# A minibinder against a halobacterial output domain

## The starting design

The starting design is an 87-residue minibinder that meets its target, a halobacterial output domain-containing protein from Halobacteria, through helices 3 and 4 and the loop between them. All structures and binding effects described here are predicted by computation, and none is measured.

Target sequence: MSDCRGSANPPQSTKVVEAVADELDVDPTDLEIPLTEVIDSDALDALLKGQDRSSSIRFSYYGYQVVVKGNGQVVLTENT

Starting binder sequence: SNRLEKLLKELAELANEPPPKPDKIQEKAKEVADEMKRAAKELGKETDEIKTNIIALEKLIDGIPKYHIDGESIVNLMAYVIKLILN

Modelled complex:
């Protein structure tokens, strides 16, 4: 994760990109496959913004299972 | 409202089939979304929040075969919006 991030609550789609880039040890701008090729990031953000803590979306990105929760948490596990 | 609950149950059953069939899940999810729009109109619940959620759901549904979105994720997201409509 970038250590320059403030306390602002970025969109969940931004958190996903940053989490994946961190796991790959690259700059987010260096990801060849943008998140928008994998999931509609505006739809992701809109749904999770208004939903309660029990809501989540699970999808695959860069070989990870990505779980994005309504509370803002992003969890990555490797597909095996 | 009875039709919404029936369709959501059918979607949940498809999402839990081993193996899941993305095309069938997508087709049923579209039926649920269409019924959500009808129910919201009938009940006078076409708020900006509900309309925005339904639009976002439709965009995710269009991607189900391509993006490997978990079917239970879709069921849970739709259930939340259905609760808003029926409340």
């Amino acid at each position: 994760m970038s250590d320059c991030r403030g306390s602002a609550n970025p969109p969940q789609s931004t958190k996903v990109v940053e989490a994946v880039a961190d796991e790959l040890d690259v700059d987010p701008t260096d990801l060849e496959i943008p998140l928008t090729e994998v999931i509609d990031s505006d739809a992701l953000d809109a749904l999770l913004k208004g939903q309660d803590r029990s809501s989540s979306i699970r999808f695959s990105y860069y070989g990870y299972q990505v779980v994005v929760k309504g509370n803002g948490q992003v969890v990555l596990t490797e597909n095996t | 409202s009875n039709r919404l609950e029936k369709l959501l149950k059918e979607l949940a059953e498809l999402a839990n089939e081993p193996p899941p069939k993305p095309d069938k899940i997508q087709e049923k999810a579209k039926e649920v979304a269409d019924e959500m729009k009808r129910a919201a109109k009938e009940l006078g619940k076409e708020t900006d929040e509900i309309k925005t959620n339904i639009i976002a759901l439709e965009k995710l549904i269009d991607g189900i075969p391509k993006y490997h979105i978990d079917g239970e994720s879709i069921v849970n997201l739709m259930a939340y919006v259905i609760k808003l409509i029926l409340n």

The binder's helix 3 lays Ala56, Leu57 and Leu60 on a nonpolar patch formed by target Ile39, Ala43 and Leu47, with Asn53 and Lys59 at the margins. In the binder's loop, Tyr67 and Ile69 cover target Ile39, while Asp70 pairs its backbone with that of Arg58, in a target strand. Helix 4 brings Ser73 and Leu77 against target Ile57, and Tyr80 against target residues 50 to 52.

Each candidate is made from the best design so far, called the reference, and is compared with it. All edits are in the binder.

## The connecting loop

The first candidate combines Tyr67Phe and His68Gly. Tyr67 rests on target Glu37, Val38 and Ile39, whereas His68 only grazes the target strand from Arg58 to Ser60. The prediction puts the candidate about level with the reference, which is retained. Phe67 keeps Glu37 and Val38 but leaves Ile39, and Gly68 remains marginal. In this setting, the tyrosine hydroxyl and the histidine ring appear to add little.

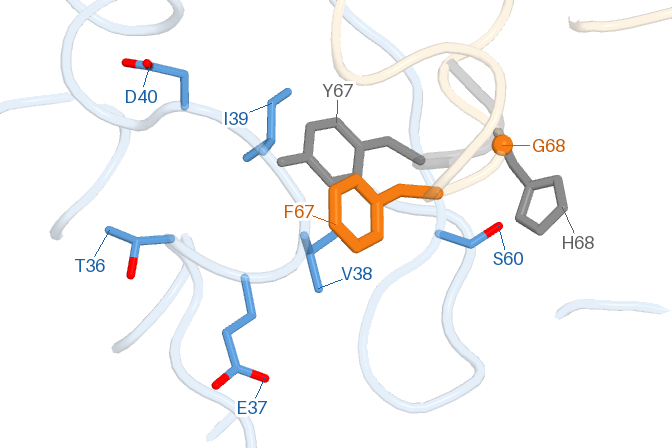
Tyr67Phe and His68Gly near target Glu37, Val38, Ile39 and Ser60, with old side chains in gray, new ones in orange and target residues in blue. Here and below, any dashes link polar atoms that lie close in one sampled model; the description keeps to bonds found in a majority of the models.

## Helices 3 and 4 around target Leu47

Asn53Arg and Leu77Asn are tested together. Asn53 touches target Leu47 and hydrogen-bonds to Gln51, and Leu77 lies against target Gln51 and Ile57. This candidate comes out ahead in the prediction and becomes the reference. Arg53 hydrogen-bonds to the target backbone at Leu47 and Lys49, and Asn77 to the backbone at Ser56. Binder Tyr80 also gains a hydrogen bond to target Gln51 while leaving Asp52. Arginine's reach and asparagine's amide both suit exposed backbone groups, which may explain the gain, although their contributions cannot be separated.

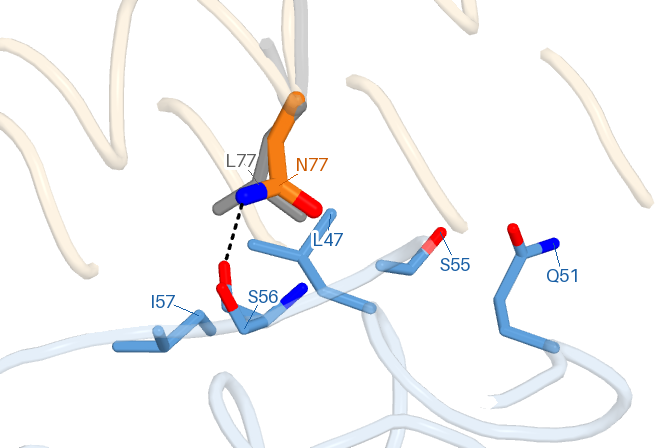
Leu77Asn beside target Leu47, Gln51, Ser56 and Ile57.

The next candidate carries Ala56Met and Ile69Trp. Ala56 sits against target Ala43 and Leu47, and Ile69 against target Ile39. By the model, the candidate is far less likely to bind, and it is set aside. It has no dependable placement on the target, so new contacts cannot be read. Both edits add bulk where the surfaces already meet, and crowding at either site is a plausible cause.

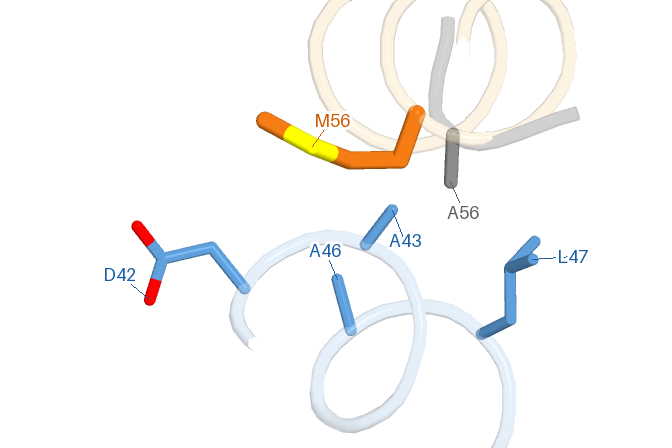
Ala56Met near target Asp42, Ala43, Ala46 and Leu47.

Leu60Glu and Ile69Arg introduce charges. Leu60 spans target Ile39, Ala43 and Leu47, and Ile69 shares the contact with Ile39. The pair is predicted to impair binding severely, leaving the reference in place. The model cannot settle on an arrangement for this complex. Charged groups are costly to remove from water, and this nonpolar patch probably offers little compensation.

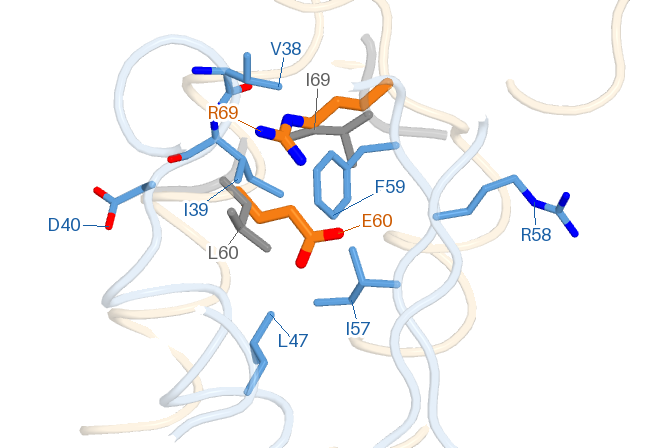
Leu60Glu and Ile69Arg, with the candidate laid onto the earlier design's pose, near target Ile39, Leu47 and Ile57.

## Helix 4 and the target's serine-rich loop

Tyr80Lys is made alone. In the reference, Tyr80 leans on target Gln51 and hydrogen-bonds to it. The edit is predicted to improve binding and is carried forward. Lys80 takes different partners, forming a hydrogen bond to target Ser54 and lying along Ser55. With no accompanying edit, the gain belongs to this position. A flexible chain with a charged tip seems to suit the small polar residues of this loop better than a rigid ring does.

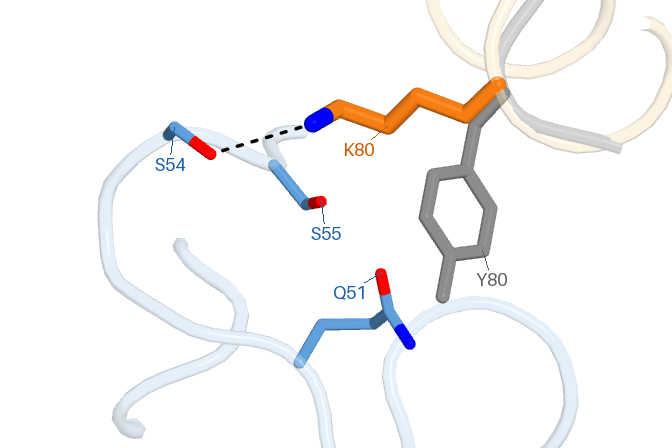
Tyr80Lys with target Gln51, Ser54 and Ser55.

Asn77Tyr and Lys80Trp place aromatic rings on successive turns of helix 4. Asn77 touches target Leu47 as well as bonding to the Ser56 backbone, and Lys80 engages target Ser54 and Ser55. The candidate falls far behind in the prediction and is dropped. Its position on the target is too uncertain to interpret. The rings may be too large for this edge, and they would be unlikely to reproduce the existing hydrogen bonds.

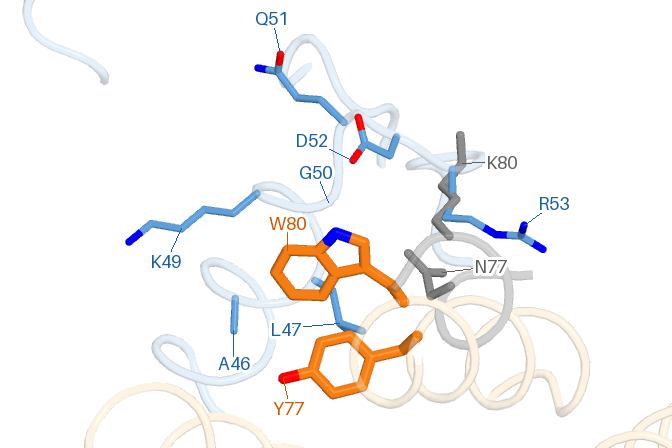
Asn77Tyr and Lys80Trp near target Leu47, Gly50, Gln51 and Asp52.

## The rim of the interface

Another candidate pairs Lys59Tyr with His68Trp. Lys59 lies against target Asp40 and Ala43. In the current reference, His68 rests on target Ser60 and shares a backbone hydrogen bond with it. The model rates this candidate much less likely to bind, so neither edit is kept. Tyr59 merely brushes Ala43, and Trp68 is scarcely in contact with target Arg58. Binder Ala56 gains target Ala46, but binder Arg53 loses its bond to the Leu47 backbone. These distant changes suggest that the rings shift the binder without making useful contacts themselves.

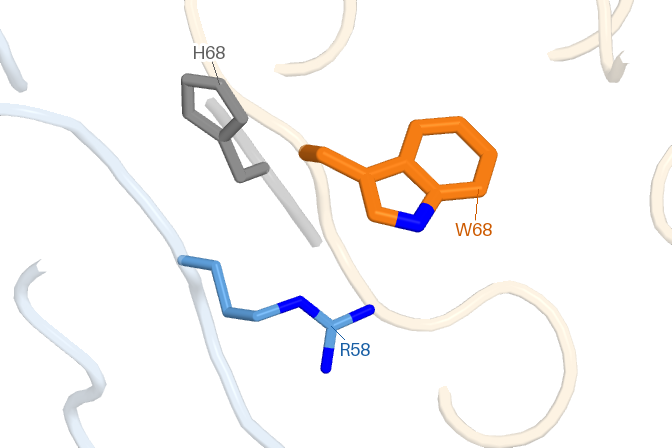
His68Trp near target Arg58, with the old binder laid onto the new pose.

Arg53Asn and Lys80Tyr restore two starting residues while retaining Asn77. Arg53 bonds to the backbone of target Leu47 and lies against Leu47 and Gln51, and Lys80 meets target Ser54 and Ser55. This combination comes out far behind in the prediction, and the reference stands. Asn53 only touches Leu47 and Tyr80 only touches Gln51, neither making a hydrogen bond. The loss fits the earlier preference for lysine at position 80 and is consistent with a role for Arg53, though it does not isolate one.

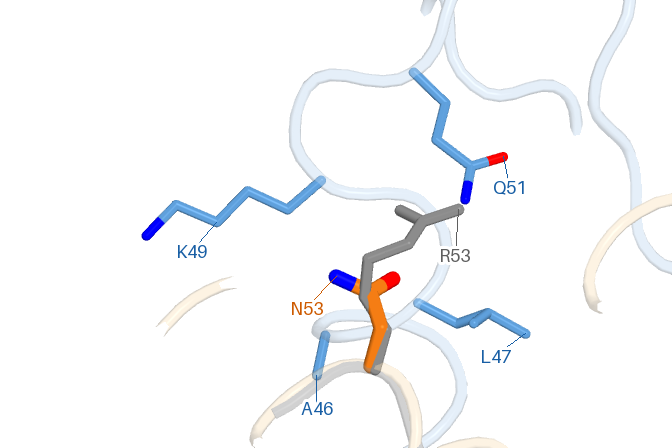
Arg53Asn beside target Ala46, Leu47, Lys49 and Gln51.

Leu84Ala shortens a residue near the end of helix 4 that has no sustained contact with the target. Predicted binding is essentially unchanged, and the edit is not adopted. Ala84 is equally uninvolved. Elsewhere, binder Arg53 gains a hydrogen bond to target Gln51 and Ala56 reaches target Ala46, while Lys59 leaves target Asp40. Small rearrangements of this kind can evidently occur without altering the outcome.

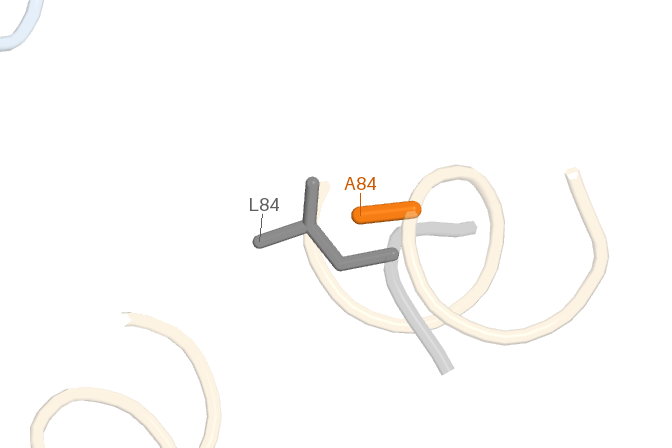
Leu84Ala, with no target residue close enough to be drawn.

## The loop and the target strand

Tyr67Trp and Ile69Met alter the cover over target Ile39. Both old residues touch it, and Tyr67 also meets target Val38. By the model, the candidate is less likely to bind, and it is not retained. Trp67 covers target Glu37, Val38 and Ile39, but Met69 moves from Ile39 to target Ile57. Isoleucine's compact, branched shape may fit Ile39 better than methionine does, although a cost from the larger ring cannot be excluded.

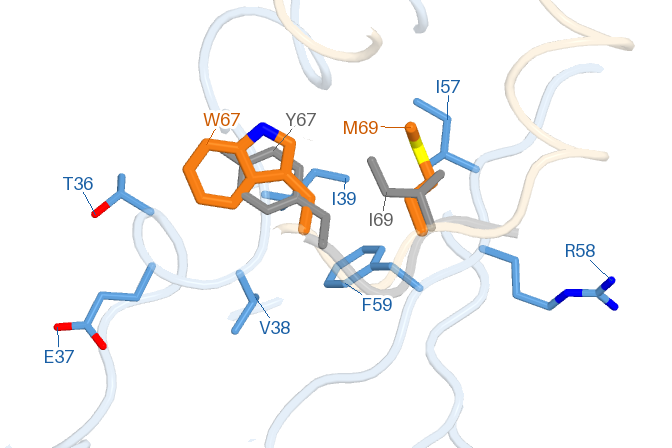
Tyr67Trp and Ile69Met near target Glu37, Val38, Ile39 and Ile57.

Ile69Asn and Asn77Val make a nonpolar site polar and a polar site nonpolar. Ile69 contacts target Ile39, and Asn77 contacts target Leu47 and the Ser56 backbone. The exchange is predicted to impair binding, so the reference holds. Asn69 only skims target Arg58 and Gln65. Val77 still touches Leu47, but its side chain cannot hydrogen-bond. Binder Leu60 picks up contact with Leu47, while binder Asp70 loses its backbone pairing with Arg58. The likely cost is a looser hold on both the nonpolar patch and the strand.

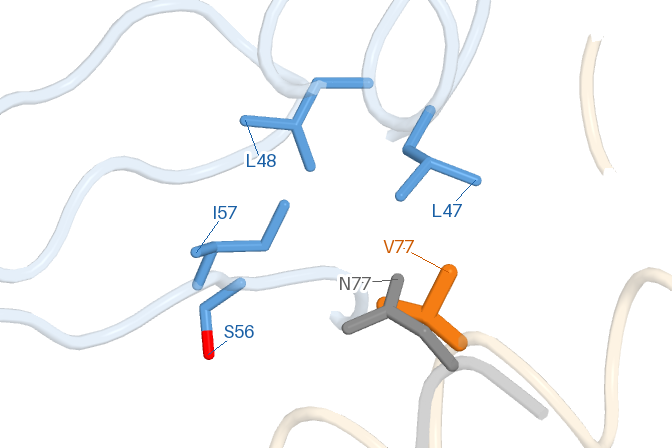
Asn77Val among target Leu47, Leu48, Ser56 and Ile57.

His68Asn and Ser73Ala both face that strand. His68 pairs its backbone with target Ser60, while Ser73 touches target Ile57 and hydrogen-bonds to the Arg58 backbone. The candidate comes out behind in the prediction and is discarded. Asn68 still makes a hydrogen bond to Ser60, but Ala73 has only glancing contact with the strand. Since glycine was tolerated at position 68 in an earlier setting, the missing serine hydroxyl is the likelier cause, though this remains an inference.

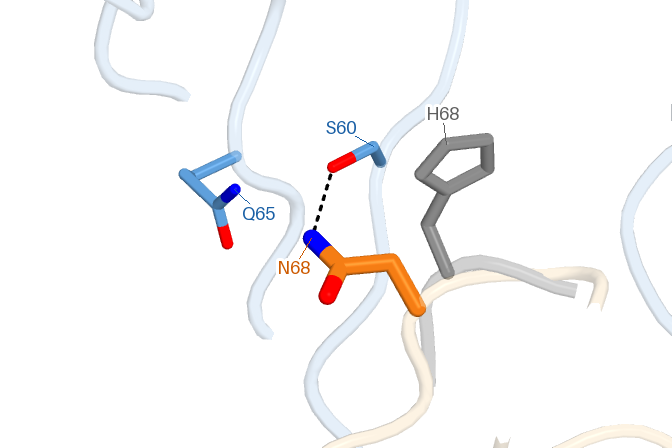
His68Asn with target Ser60 and Gln65.

## The binder's framework and helix 4

Glu17Ala changes a loop residue and Val75Ala a residue of helix 4, neither of which has lasting contact with the target. By the model, this candidate is more likely to bind, and it becomes the reference. Neither alanine engages the target, so contacts do not explain the result. Alanine favors a helix more than valine does, and an effect on the binder's own fold is possible.

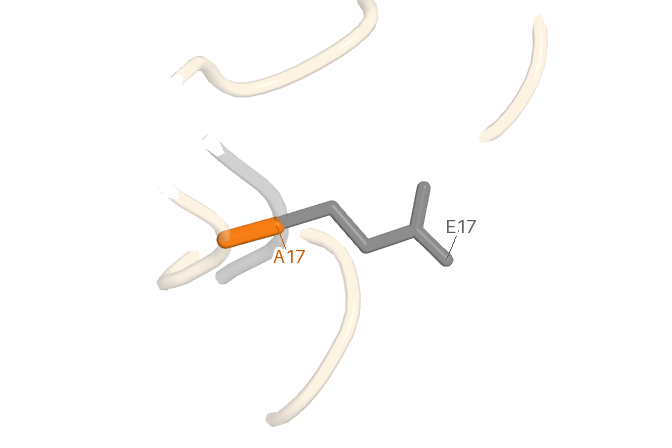
Glu17Ala, which has no target residue near enough to be shown.

Asn77Gln and Lys80Pro change the residues that bond to the target's Ser56 backbone and to Ser54, respectively. The prediction places this candidate far behind, and it is not pursued. Gln77 keeps the Ser56 bond, adds one to target Ser55 and touches Ile57, whereas Pro80 loses steady contact with the target. Proline lacks a backbone amide hydrogen and tends to distort helices, so it is the more probable culprit. Glutamine's own effect remains unknown.

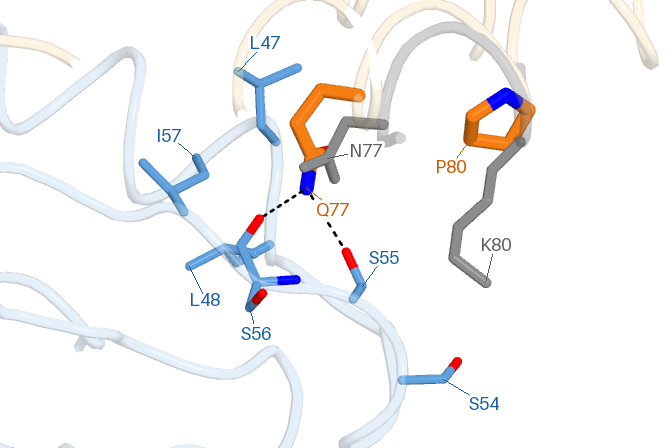
Asn77Gln and Lys80Pro near target Ser54, Ser55, Ser56 and Ile57.

Ser73Tyr and Asn77Tyr replace small polar residues that hydrogen-bond to the target backbone at Arg58 and Ser56. The edits are predicted to impair binding greatly, and the reference is kept. No reliable bound structure emerges. Short side chains probably let helix 4 lie close to the strand, whereas tyrosines would hold it away. Both candidates containing Tyr77 lack a trustworthy pose, although neither tests that edit alone.

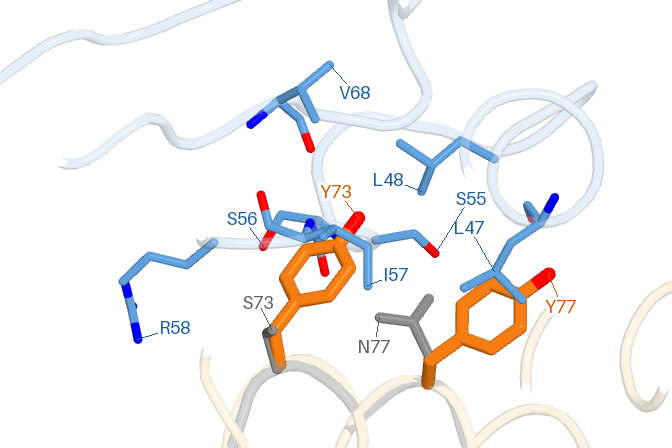
Ser73Tyr and Asn77Tyr, with the candidate laid onto the earlier design's pose, near target Leu47, Ser56, Ile57 and Arg58.

Pro65Ile changes a loop residue that does not consistently touch the target. The candidate is about as likely to bind as the reference, by the model, and does not replace it. Ile65 also makes no steady contact, and binder Arg53 loses its bond to the backbone of target Leu47. The proline's rigidity seems dispensable, and that bond may matter little by itself.

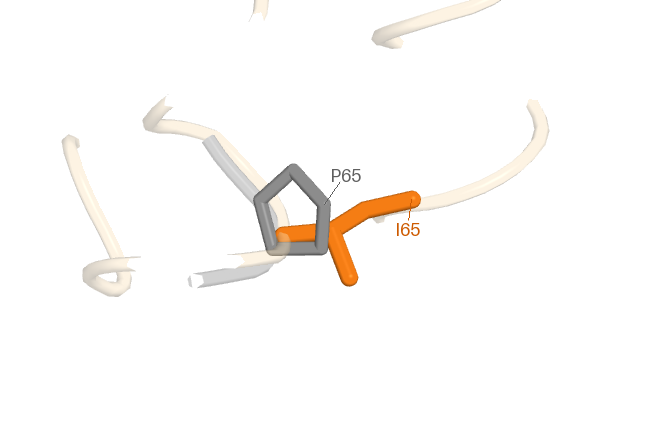
Pro65Ile, with no target residue within drawing distance.

## What the target wants from a binder

The best design carries Glu17Ala, Asn53Arg, Val75Ala, Leu77Asn and Tyr80Lys. It comes out far ahead of the starting design in the prediction, and its interface is modelled with confidence.

Final binder sequence: SNRLEKLLKELAELANAPPPKPDKIQEKAKEVADEMKRAAKELGKETDEIKTRIIALEKLIDGIPKYHIDGESIANNMAKVIKLILN

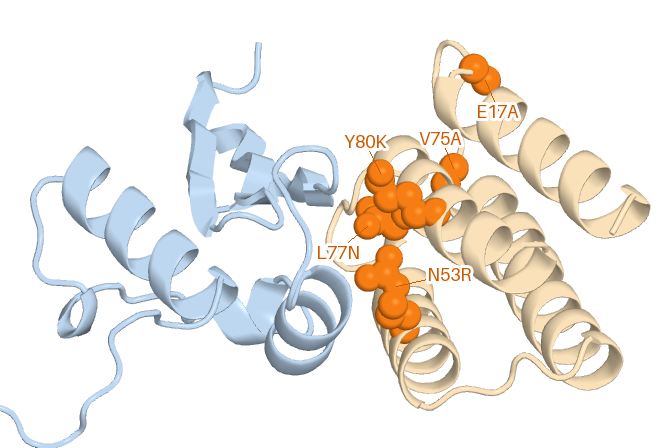
The final complex, with the target in pale blue, the binder in pale orange and side chains that differ from the start as orange spheres.

The predictions favor a closely fitted nonpolar center. Target Ile39, Ala43, Ala46, Leu47 and Ile57 are covered by a small residue at binder position 56 and aliphatic residues at 57, 60 and 69. Isoleucine is the safest choice at 69, since every candidate replacing it falls behind, albeit always with a second edit. An aromatic ring at 67 extends the cover to target Glu37 and Val38.

Around this center, the predictions favor polar groups that reach the target's backbone and serine-rich loop. Binder Ser73 and Asn77 offer short hydrogen-bonding side chains to the strand, and Asp70 adds backbone pairing and a salt bridge with target Arg58. Long, basic side chains suit the rim: Arg53 by target Leu47 and Gln51, Lys59 by Asp40, and Lys80 by Ser54 and Ser55. Of these, only Lys80 is supported by an isolated edit.

The paired edits argue against charges in the nonpolar center, added bulk at binder positions 56 and 69, aromatic rings at 59, 73, 77 and 80, tryptophan at 68, and proline within helix 4. Positions 65 and 84 tolerate the edits tried, while the predicted gain from the alanines at 17 and 75 suggests that residues outside the interface can also matter.